The target is a transglutaminase-like superfamily protein from Virgibacillus chiguensis, possibly a single domain of it: MKKMYIFILLYINLILFDIRLNRRGFNELFSNYSLRYEYPKQLRQVNFTDSRLKKEIETFFEIMDVAIAWYPRKADCLHKTLLGYRYLRKKFSIPVYMVVGVRKFPFEAHAWLKIENDDFFDSEIDTSYLQIILNSNNIVRLGK

The starting design is an 89-residue minibinder: MSRRKLSPELRRALEAIEEEFRRMAESGEERPPSEETLRAFLEVLSQPIDPELAAEVALQMSAMLRGGGPYPPKEFLERFVRKLEELEQ

In silico complex, binder last:
């Protein structure tokens, strides 16, 4: 019952996110999310202190992976990265940051989440070959 | 620089890229990027660009290449990669 409620909520948020992504584009959403969720009120060290919190986060994102897999439109690293950033900072108070990295030949680009110096999720993509070109911690706030 | 102060030409180029990407996703058909789309990528990269825009362009190019279309001309990729390298500085 609780897992079904979480799934339905995440699926609805996937739909809303996908609409925003198609209307606004990645660069605007990346900037908005970086600024809107810049500071969790109190930072939490998930991997170090609370096994129940760790399990709760793992379950939440397992359900998100299922929702993404069932989503009939193409949902990829951008969906998990941006929605993960929002939920980890707002719901869980975890200070992840977003990055985009590239490999030049053959060309690839991916978005993912980091915390401190480590990747937050285990990725199917080997991120060690990617050169980071964007980091949400380094966003310049013009006109504030 | 995170704000989009875009010339009319650059806005049209970004819109053209977004429109082609949207049409490809809606049709489910994977095809090579049009010459118009490749020119639009180069136009975007010819401007002083902020990192958010560069990351978006890189992610869009990566998604198009994963779609199985023909690999872009070598000269285009060299210019594209060179512009991304400037952002690493």
């Amino acid at each position: 019952m609780k897992k079904m409620y979480i799934f339905i909520l995440l699926y609805i948020n996937l739909i809303l996110f996908d609409i925003r992504l198609n209307r606004r584009g990645f660069n605007e959403l990346f900037s908005n999310y970086s600024l809107r969720y810049e500071y969790p009120k109190q930072l939490r060290q998930v991997n170090f202190t609370d096994s129940r919190l760790k399990k709760e986060i793992e379950t939440f994102f397992e359900i998100m992976d299922v929702a993404i897999a069932w989503y009939p439109r193409k949902a990829d690293c951008l969906h998990k990265t941006l929605l993960g950033y929002r939920y980890l900072r707002k719901k869980f108070s975890i200070p992840v940051y977003m990055v985009v990295g590239v490999r030049k030949f053959p060309f690839e680009a991916h978005a993912w989440l980091k915390i401190e110096n480590d990747d937050f999720f285990d990725s199917e993509i080997d991120t060690s070959y990617l050169q980071i070109i964007l980091n949400s911690n380094n966003i310049v706030r013009l006109g504030k | 620089m995170s704000r989009r102060k875009l010339s009319p030409e650059l806005r049209r180029a970004l819109e053209a890229i977004e429109e082609e990407f949207r049409r490809m996703a809606e049709s489910g058909e994977e095809r090579p990027p049009s010459e118009e789309t490749l020119r639009a990528f180069l136009e975007v990269l010819s401007q002083p660009i902020d990192p958010e825009l560069a990351a978006e362009v890189a992610l869009q190019m990566s998604a198009m290449l994963r779609g199985g279309g023909p690999y872009p001309p070598k000269e285009f990729l060299e210019r594209f990669v060179r512009k991304l390298e400037e952002l690493e500085q």

The site on the target combines helical residues (including Leu21, Phe26, Phe30 and Leu78), strand residues (including Val100, Val102, Ala109 and Leu134) and loops bearing Lys74, Asp76, Lys104 and Phe107. All structures and binding effects described here are computed, not measured. Each trial makes one or more substitutions in the incumbent, the best binder up to that point, and is compared with it.

## Trial 1: Ala55→Thr

With Ala55→Thr in place, predicted binding falls. The substitution adds a branched, polar side chain to binder helix 3. Neither version docks reliably, so contacts cannot explain the decline, and the starting design remains the incumbent.

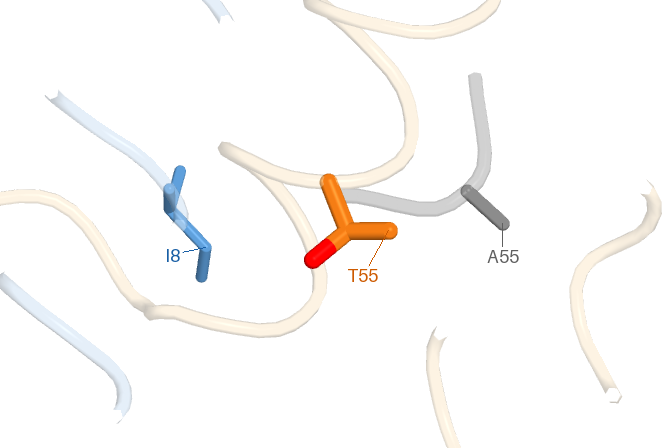
Ala55→Thr near target Ile8, with the old binder laid onto the new pose (old side chain gray, new one orange, target residues blue). Throughout, dashed lines are the polar contacts of just the one model drawn; the text counts only contacts that most of the models share.

## Trial 2: Met1→Val

Where Met1→Val is made, the binder's modelled affinity slips. This residue begins the binder's N-terminal loop. Docking is uncertain before and after, leaving no structural explanation, and Met1 stays.

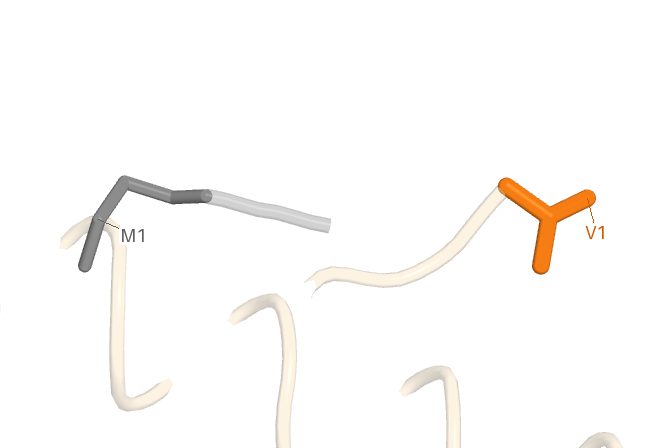
Met1→Val, with the old binder laid onto the new pose and no target residue near enough to draw.

## Trial 3: Glu56→Asp + Glu85→His

Glu56→Asp + Glu85→His, compared with the incumbent, is predicted to reduce affinity. One substitution shortens an acidic side chain in helix 3, and the other removes a negative charge from helix 4. Neither binder has a dependable placement, and the two effects cannot be separated. Both substitutions are dropped.

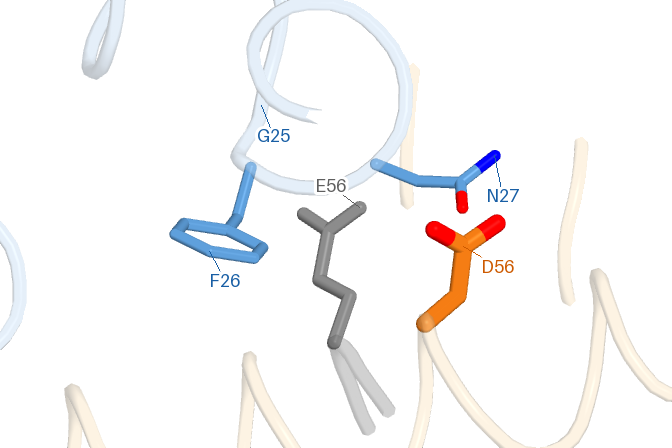
Glu56→Asp beside target Gly25, Phe26 and Asn27.

## Trial 4: Leu59→Phe

Judged against the incumbent, Leu59→Phe confers diminished binding in the model. A larger, aromatic side chain in helix 3 leaves the binder still without a well-defined position, so the cause is unresolved. Leu59 is kept.

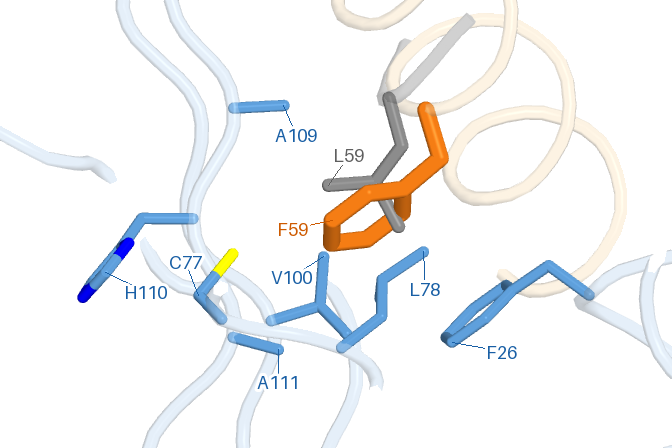
Leu59→Phe among target residues including Phe26, Leu78, Val100 and His110.

## Trial 5: Glu52→Leu

In the computation, Glu52→Leu appears to boost binding greatly. With glutamate at this helix 3 position the binder has no reliable placement. With leucine it docks, and the new side chain rests against target Asn27, Phe30, Leu134 and Ile139. This patch is mostly hydrophobic, so it probably rewards burial of a leucine, whereas a carboxylate would be costly to strip of water. The variant becomes the incumbent.

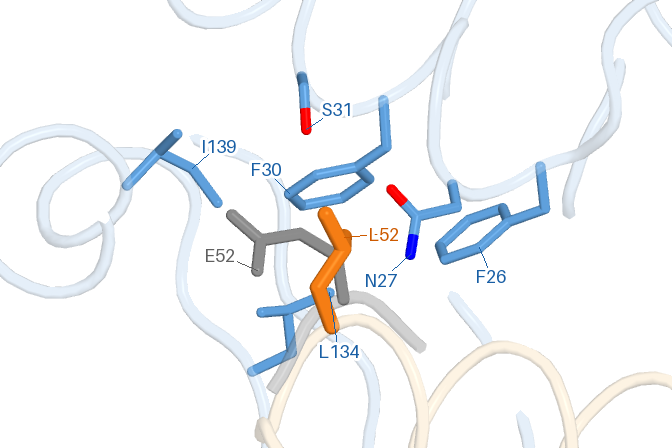
Glu52→Leu with target residues including Asn27, Phe30, Leu134 and Ile139.

## Trial 6: Glu75→Ala

With Glu75→Ala in place, computed binding stays about level. In binder helix 4, the glutamate only grazes target Asn22, and the alanine only grazes target Arg23. The position seems too peripheral for this exchange to matter, and the incumbent is unchanged.

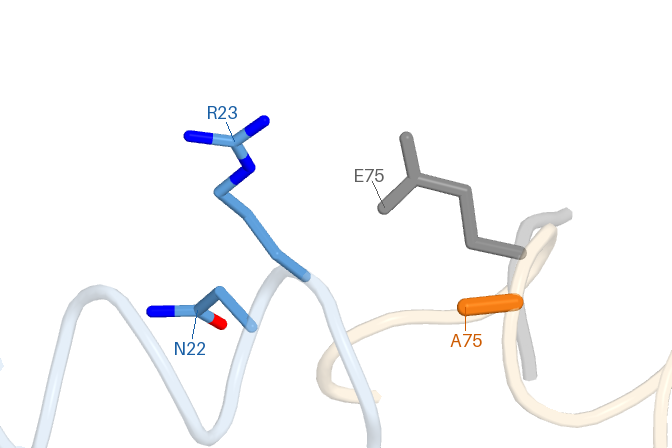
Glu75→Ala near target Asn22 and Arg23.

## Trial 7: Met61→Phe

Where Met61→Phe is made, predicted affinity drops. Both side chains reach from helix 3 to target Phe107, so the ring finds no new partner. Elsewhere, binder Glu30 loses its salt bridge to target Lys74. Flexible methionine may fit the target ring more easily, although the contacts do not settle the cause. Met61 stays.

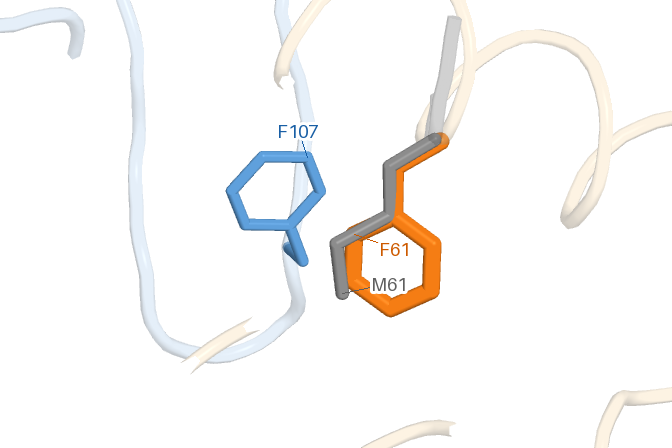
Met61→Phe beside target Phe107.

## Trial 8: Leu52→Ile + Ala55→Phe

Relative to the incumbent, Leu52→Ile + Ala55→Phe is predicted to reduce affinity sharply. Beforehand, binder Leu52 covers the patch around target Phe30, while Ala55, a helical turn away, sits against target Phe26, Val100 and Leu134. Afterwards the binder no longer docks reliably. Altered branching at 52, added bulk at 55, or both could spoil the fit. Neither is carried forward.

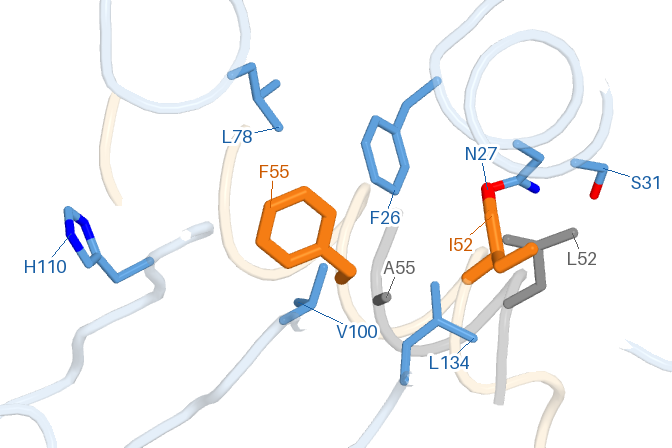
Leu52→Ile + Ala55→Phe with target residues including Phe26, Asn27, Val100 and Leu134.

## Trial 9: Pro70→Phe

Judged against the incumbent, Pro70→Phe confers greatly improved predicted binding. The proline, in a binder loop, merely brushes target Leu21, Asn22 and Leu78, whereas phenylalanine lies firmly against target Leu21, Asp76 and Leu78. The ring plausibly covers nonpolar surface that proline cannot reach.

Binder helix 2 also changes partners: Phe41 replaces Leu42 and Leu45 on target Phe107, and Leu42 meets target Lys104 and Phe105. The salt bridge from binder Glu30 to target Lys74 is lost, which suggests it is dispensable. The new incumbent carries Leu52 and Phe70.

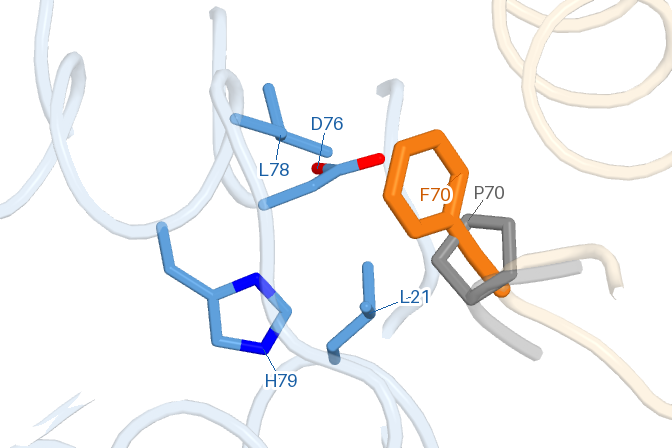
Pro70→Phe with target Leu21, Asp76, Leu78 and His79.

## Trial 10: Ala55→Phe

In the model, Ala55→Phe appears to compromise binding severely. Alanine fits against target Phe26, Val100 and Leu134, and phenylalanine alone is enough to abolish reliable docking. Helix 3 probably lies too close to the target here to admit a ring, which may also account for trial 8. Ala55 is retained.

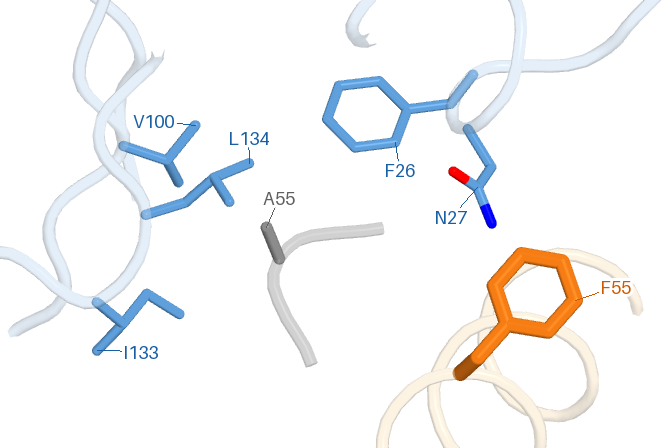
Ala55→Phe, with the variant laid onto the earlier pose, near target residues including Phe26, Val100 and Leu134.

## Trial 11: Leu52→Val + Arg66→Phe

With Leu52→Val + Arg66→Phe in place, predicted binding falls steeply. Both positions lie in helix 3. The shorter valine keeps target Asn27, Phe30 and Leu134 but loses Ile139, while position 66 trades a salt bridge with target Asp76 for packing against target Glu108. The binder shifts, and its Phe41 and Leu42 leave target Phe107, Lys104 and Phe105. Reduced reach and lost charge pairing may both contribute, and the pair is discarded.

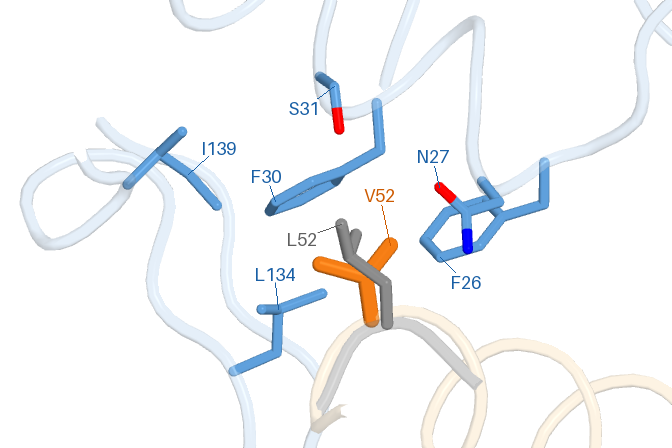
Leu52→Val with target residues including Asn27, Phe30, Leu134 and Ile139.

## Trial 12: Ser62→Ile

Where Ser62→Ile is made, modelled affinity drops markedly. Serine, in helix 3, sits against target Ala109 and hydrogen-bonds to its backbone. Isoleucine contacts target Phe107 and Ala109 but has no hydroxyl. The added nonpolar contact apparently cannot repay the loss of that bond, so Ser62 stays.

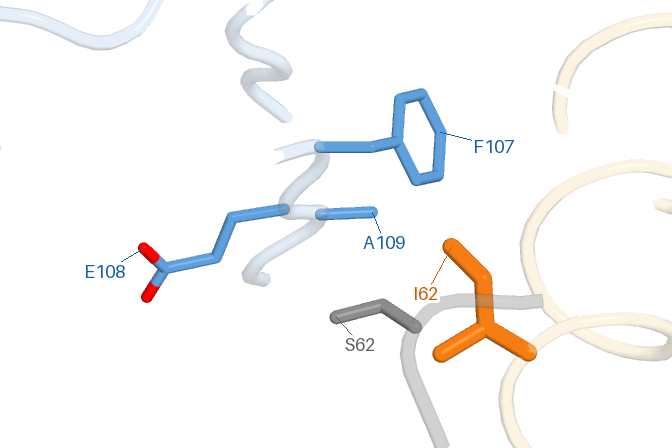
Ser62→Ile beside target Phe107, Glu108 and Ala109.

## Trial 13: Arg79→Leu

Arg79→Leu, compared with the incumbent, is expected to reduce affinity. Arginine extends from helix 4 to hydrogen-bond with the backbone of target Asn22 and lie against Gly25, whereas leucine makes no lasting contact. Binder Leu65 gains target Phe107, but binder Phe70 loses target Asp76 and Leu78, and binder Tyr71 loses target Leu21. The long polar side chain may therefore also steady the neighbouring binder loop. Arg79 is kept.

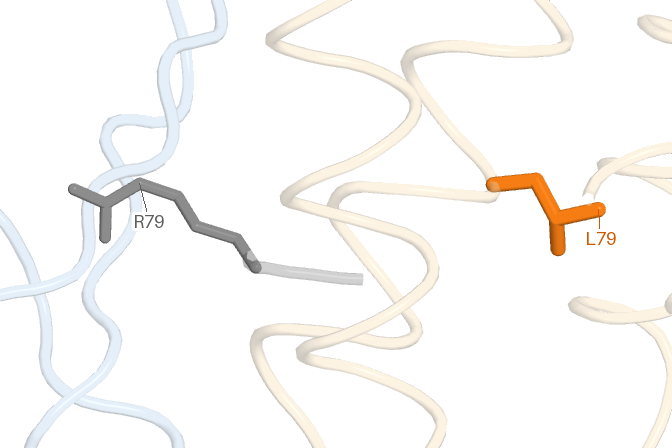
Arg79→Leu, with the old binder laid onto the new pose and no target residue within drawing range.

## Trial 14: Phe70→Met

Set against the incumbent, Phe70→Met confers weaker computed binding. This loop position keeps target Leu78 but exchanges target Leu21 and Asp76 for Phe26. Binder Leu65 gains target Phe107, and binder Leu42 loses target Phe105. Since methionine is also hydrophobic, the broad, rigid shape of the ring seems to matter. Phe70 remains.

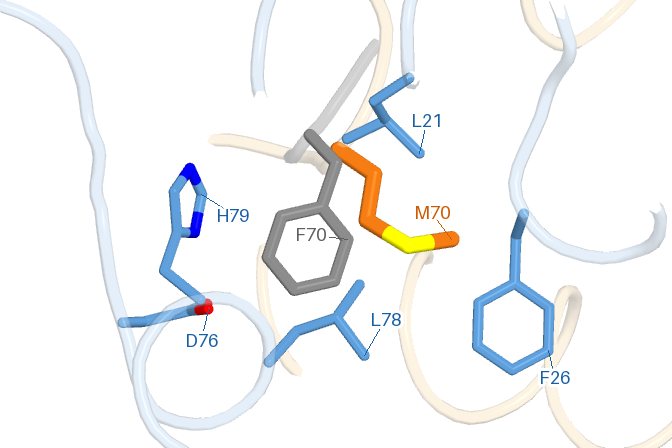
Phe70→Met with target Leu21, Phe26, Asp76, Leu78 and His79.

## Trial 15: Ser62→Leu

By prediction, Ser62→Leu appears to compromise binding heavily. Leucine still touches target Ala109, but the backbone hydrogen bond is gone. Binder Leu59 moves from target Ala109 and His110 to Leu78, and binder Phe41 leaves target Phe107. New hydrogen bonds from binder Ser46 and Glu56, to target Lys104 and Asn27 respectively, do not compensate. As with isoleucine, the likely lesson is that this position needs a small polar side chain, and serine is retained.

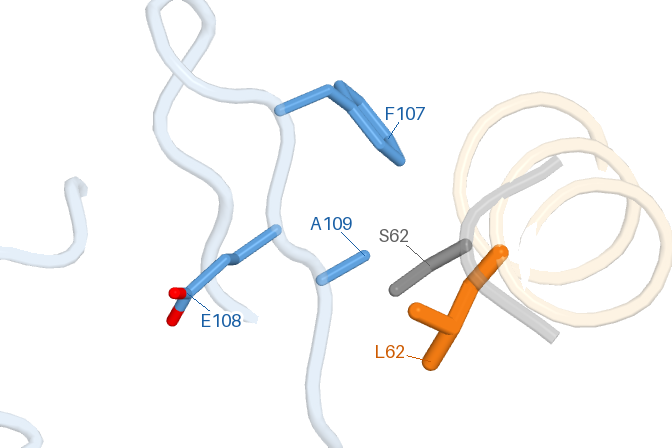
Ser62→Leu beside target Phe107, Glu108 and Ala109.

## Trial 16: Glu56→Met + Phe70→Leu

With Glu56→Met + Phe70→Leu in place, modelled binding falls sharply. In helix 3, glutamate rests against target Phe26, whereas methionine only skims Phe26 and Asn27. In the loop, leucine holds none of the ring's contacts with target Leu21, Asp76 and Leu78. Binder Phe41 also loses target Phe107. Packing weakens at both substituted positions, so the decline cannot be assigned to one. Both substitutions are dropped.

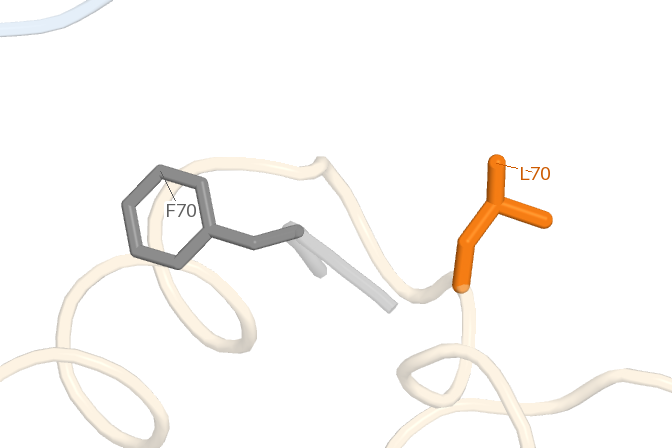
Phe70→Leu, with the old binder laid onto the new pose and no target residue close enough to show.

## Trial 17: Leu42→Ala + Glu75→Val

Where Leu42→Ala + Glu75→Val is made, predicted affinity climbs. In helix 2, alanine keeps target Lys104 and gives up Phe105. In helix 4, valine loses the glutamate's faint contact with target Asn22. The new contacts arise elsewhere: binder Leu45 meets target Val102 and Lys104, and binder Leu65 meets target Phe107. A smaller residue at 42 may let its neighbours settle closer, but neither substitution is tested alone. Both enter the incumbent.

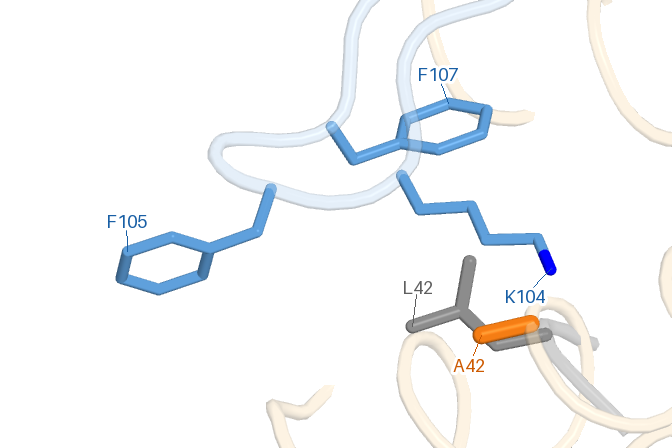
Leu42→Ala with target Lys104, Phe105 and Phe107.

## Trial 18: Ala58→Tyr + Gly68→Glu

Compared with the incumbent, Ala58→Tyr + Gly68→Glu is predicted to reduce affinity greatly. In helix 3, tyrosine presses against target Val102, Phe107 and Ala109, which alanine only brushes. Loop position 68 grazes target Lys74 in both versions. Binder Phe41 and Leu45 lose target Phe107 and Lys104, respectively. The tyrosine may crowd out helix 2, or replacing glycine may strain the loop. Neither substitution is kept.

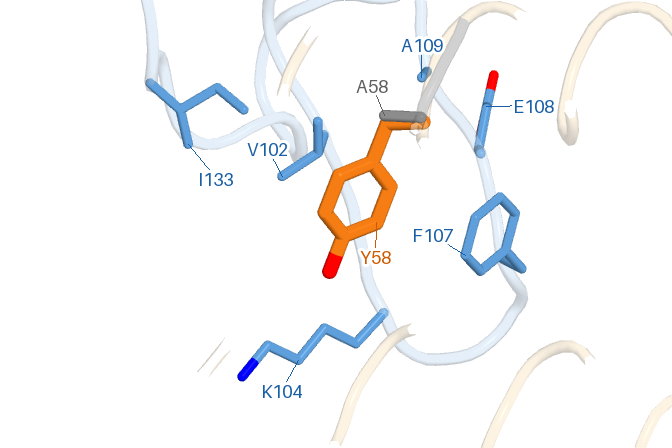
Ala58→Tyr among target residues including Val102, Lys104, Phe107 and Ala109.

## Final design and target preferences

The best design overall comes from trial 17 and carries Leu42→Ala + Glu52→Leu + Pro70→Phe + Glu75→Val. Its interface is modelled with confidence, and it is predicted to bind far better than the starting design.

Its sequence is: MSRRKLSPELRRALEAIEEEFRRMAESGEERPPSEETLRAFAEVLSQPIDPLLAAEVALQMSAMLRGGGFYPPKVFLERFVRKLEELEQ

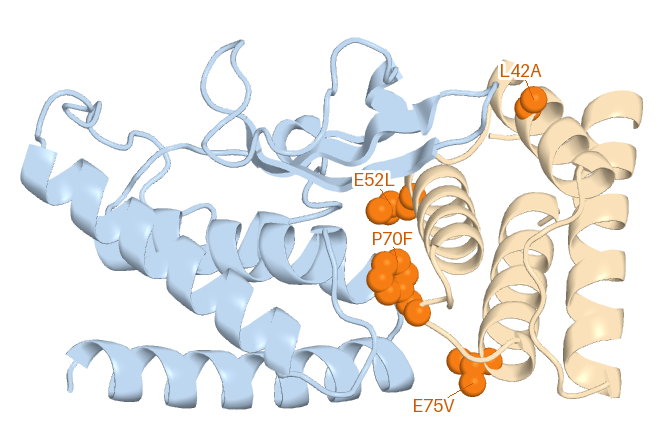
The whole final complex, with the target pale blue, the binder pale orange and side chains that differ from the start as orange spheres.

The predictions favor an interface built on binder helix 3 and the loop after it, with two hydrophobic anchors. One is leucine at 52, against target Phe30, Leu134 and Ile139. The other is phenylalanine at 70, against target Leu21 and Leu78. Between them, a small alanine at 55 and a leucine at 59 suit target Phe26 and Val100. Nonpolar binder residues Leu38, Phe41, Met61 and Leu65 gather around target Phe107, while binder Ala42 and Leu45 meet target Lys104.

The favored polar contacts are largely with the target's backbone. Binder Ser62 and Arg66 hydrogen-bond to it at Ala109, binder Tyr71 at Phe26, and binder Arg79 at Asn22, Arg23 and Arg24. Arg66 also pairs with target Asp76.

The predictions argue against indiscriminate hydrophobic bulk, particularly a larger residue at binder position 55, phenylalanine at 59 or 61, and a nonpolar replacement for Ser62 or Arg79. They also disfavor giving up the ring at 70. Isoleucine or valine at 52, tyrosine at 58 and loss of Arg66 merit caution, though each is seen only alongside another substitution. Overall, the models favor nonpolar side chains where the target has room for them, small ones where helix 3 lies close, and hydrogen-bonding ones where the target's backbone is exposed.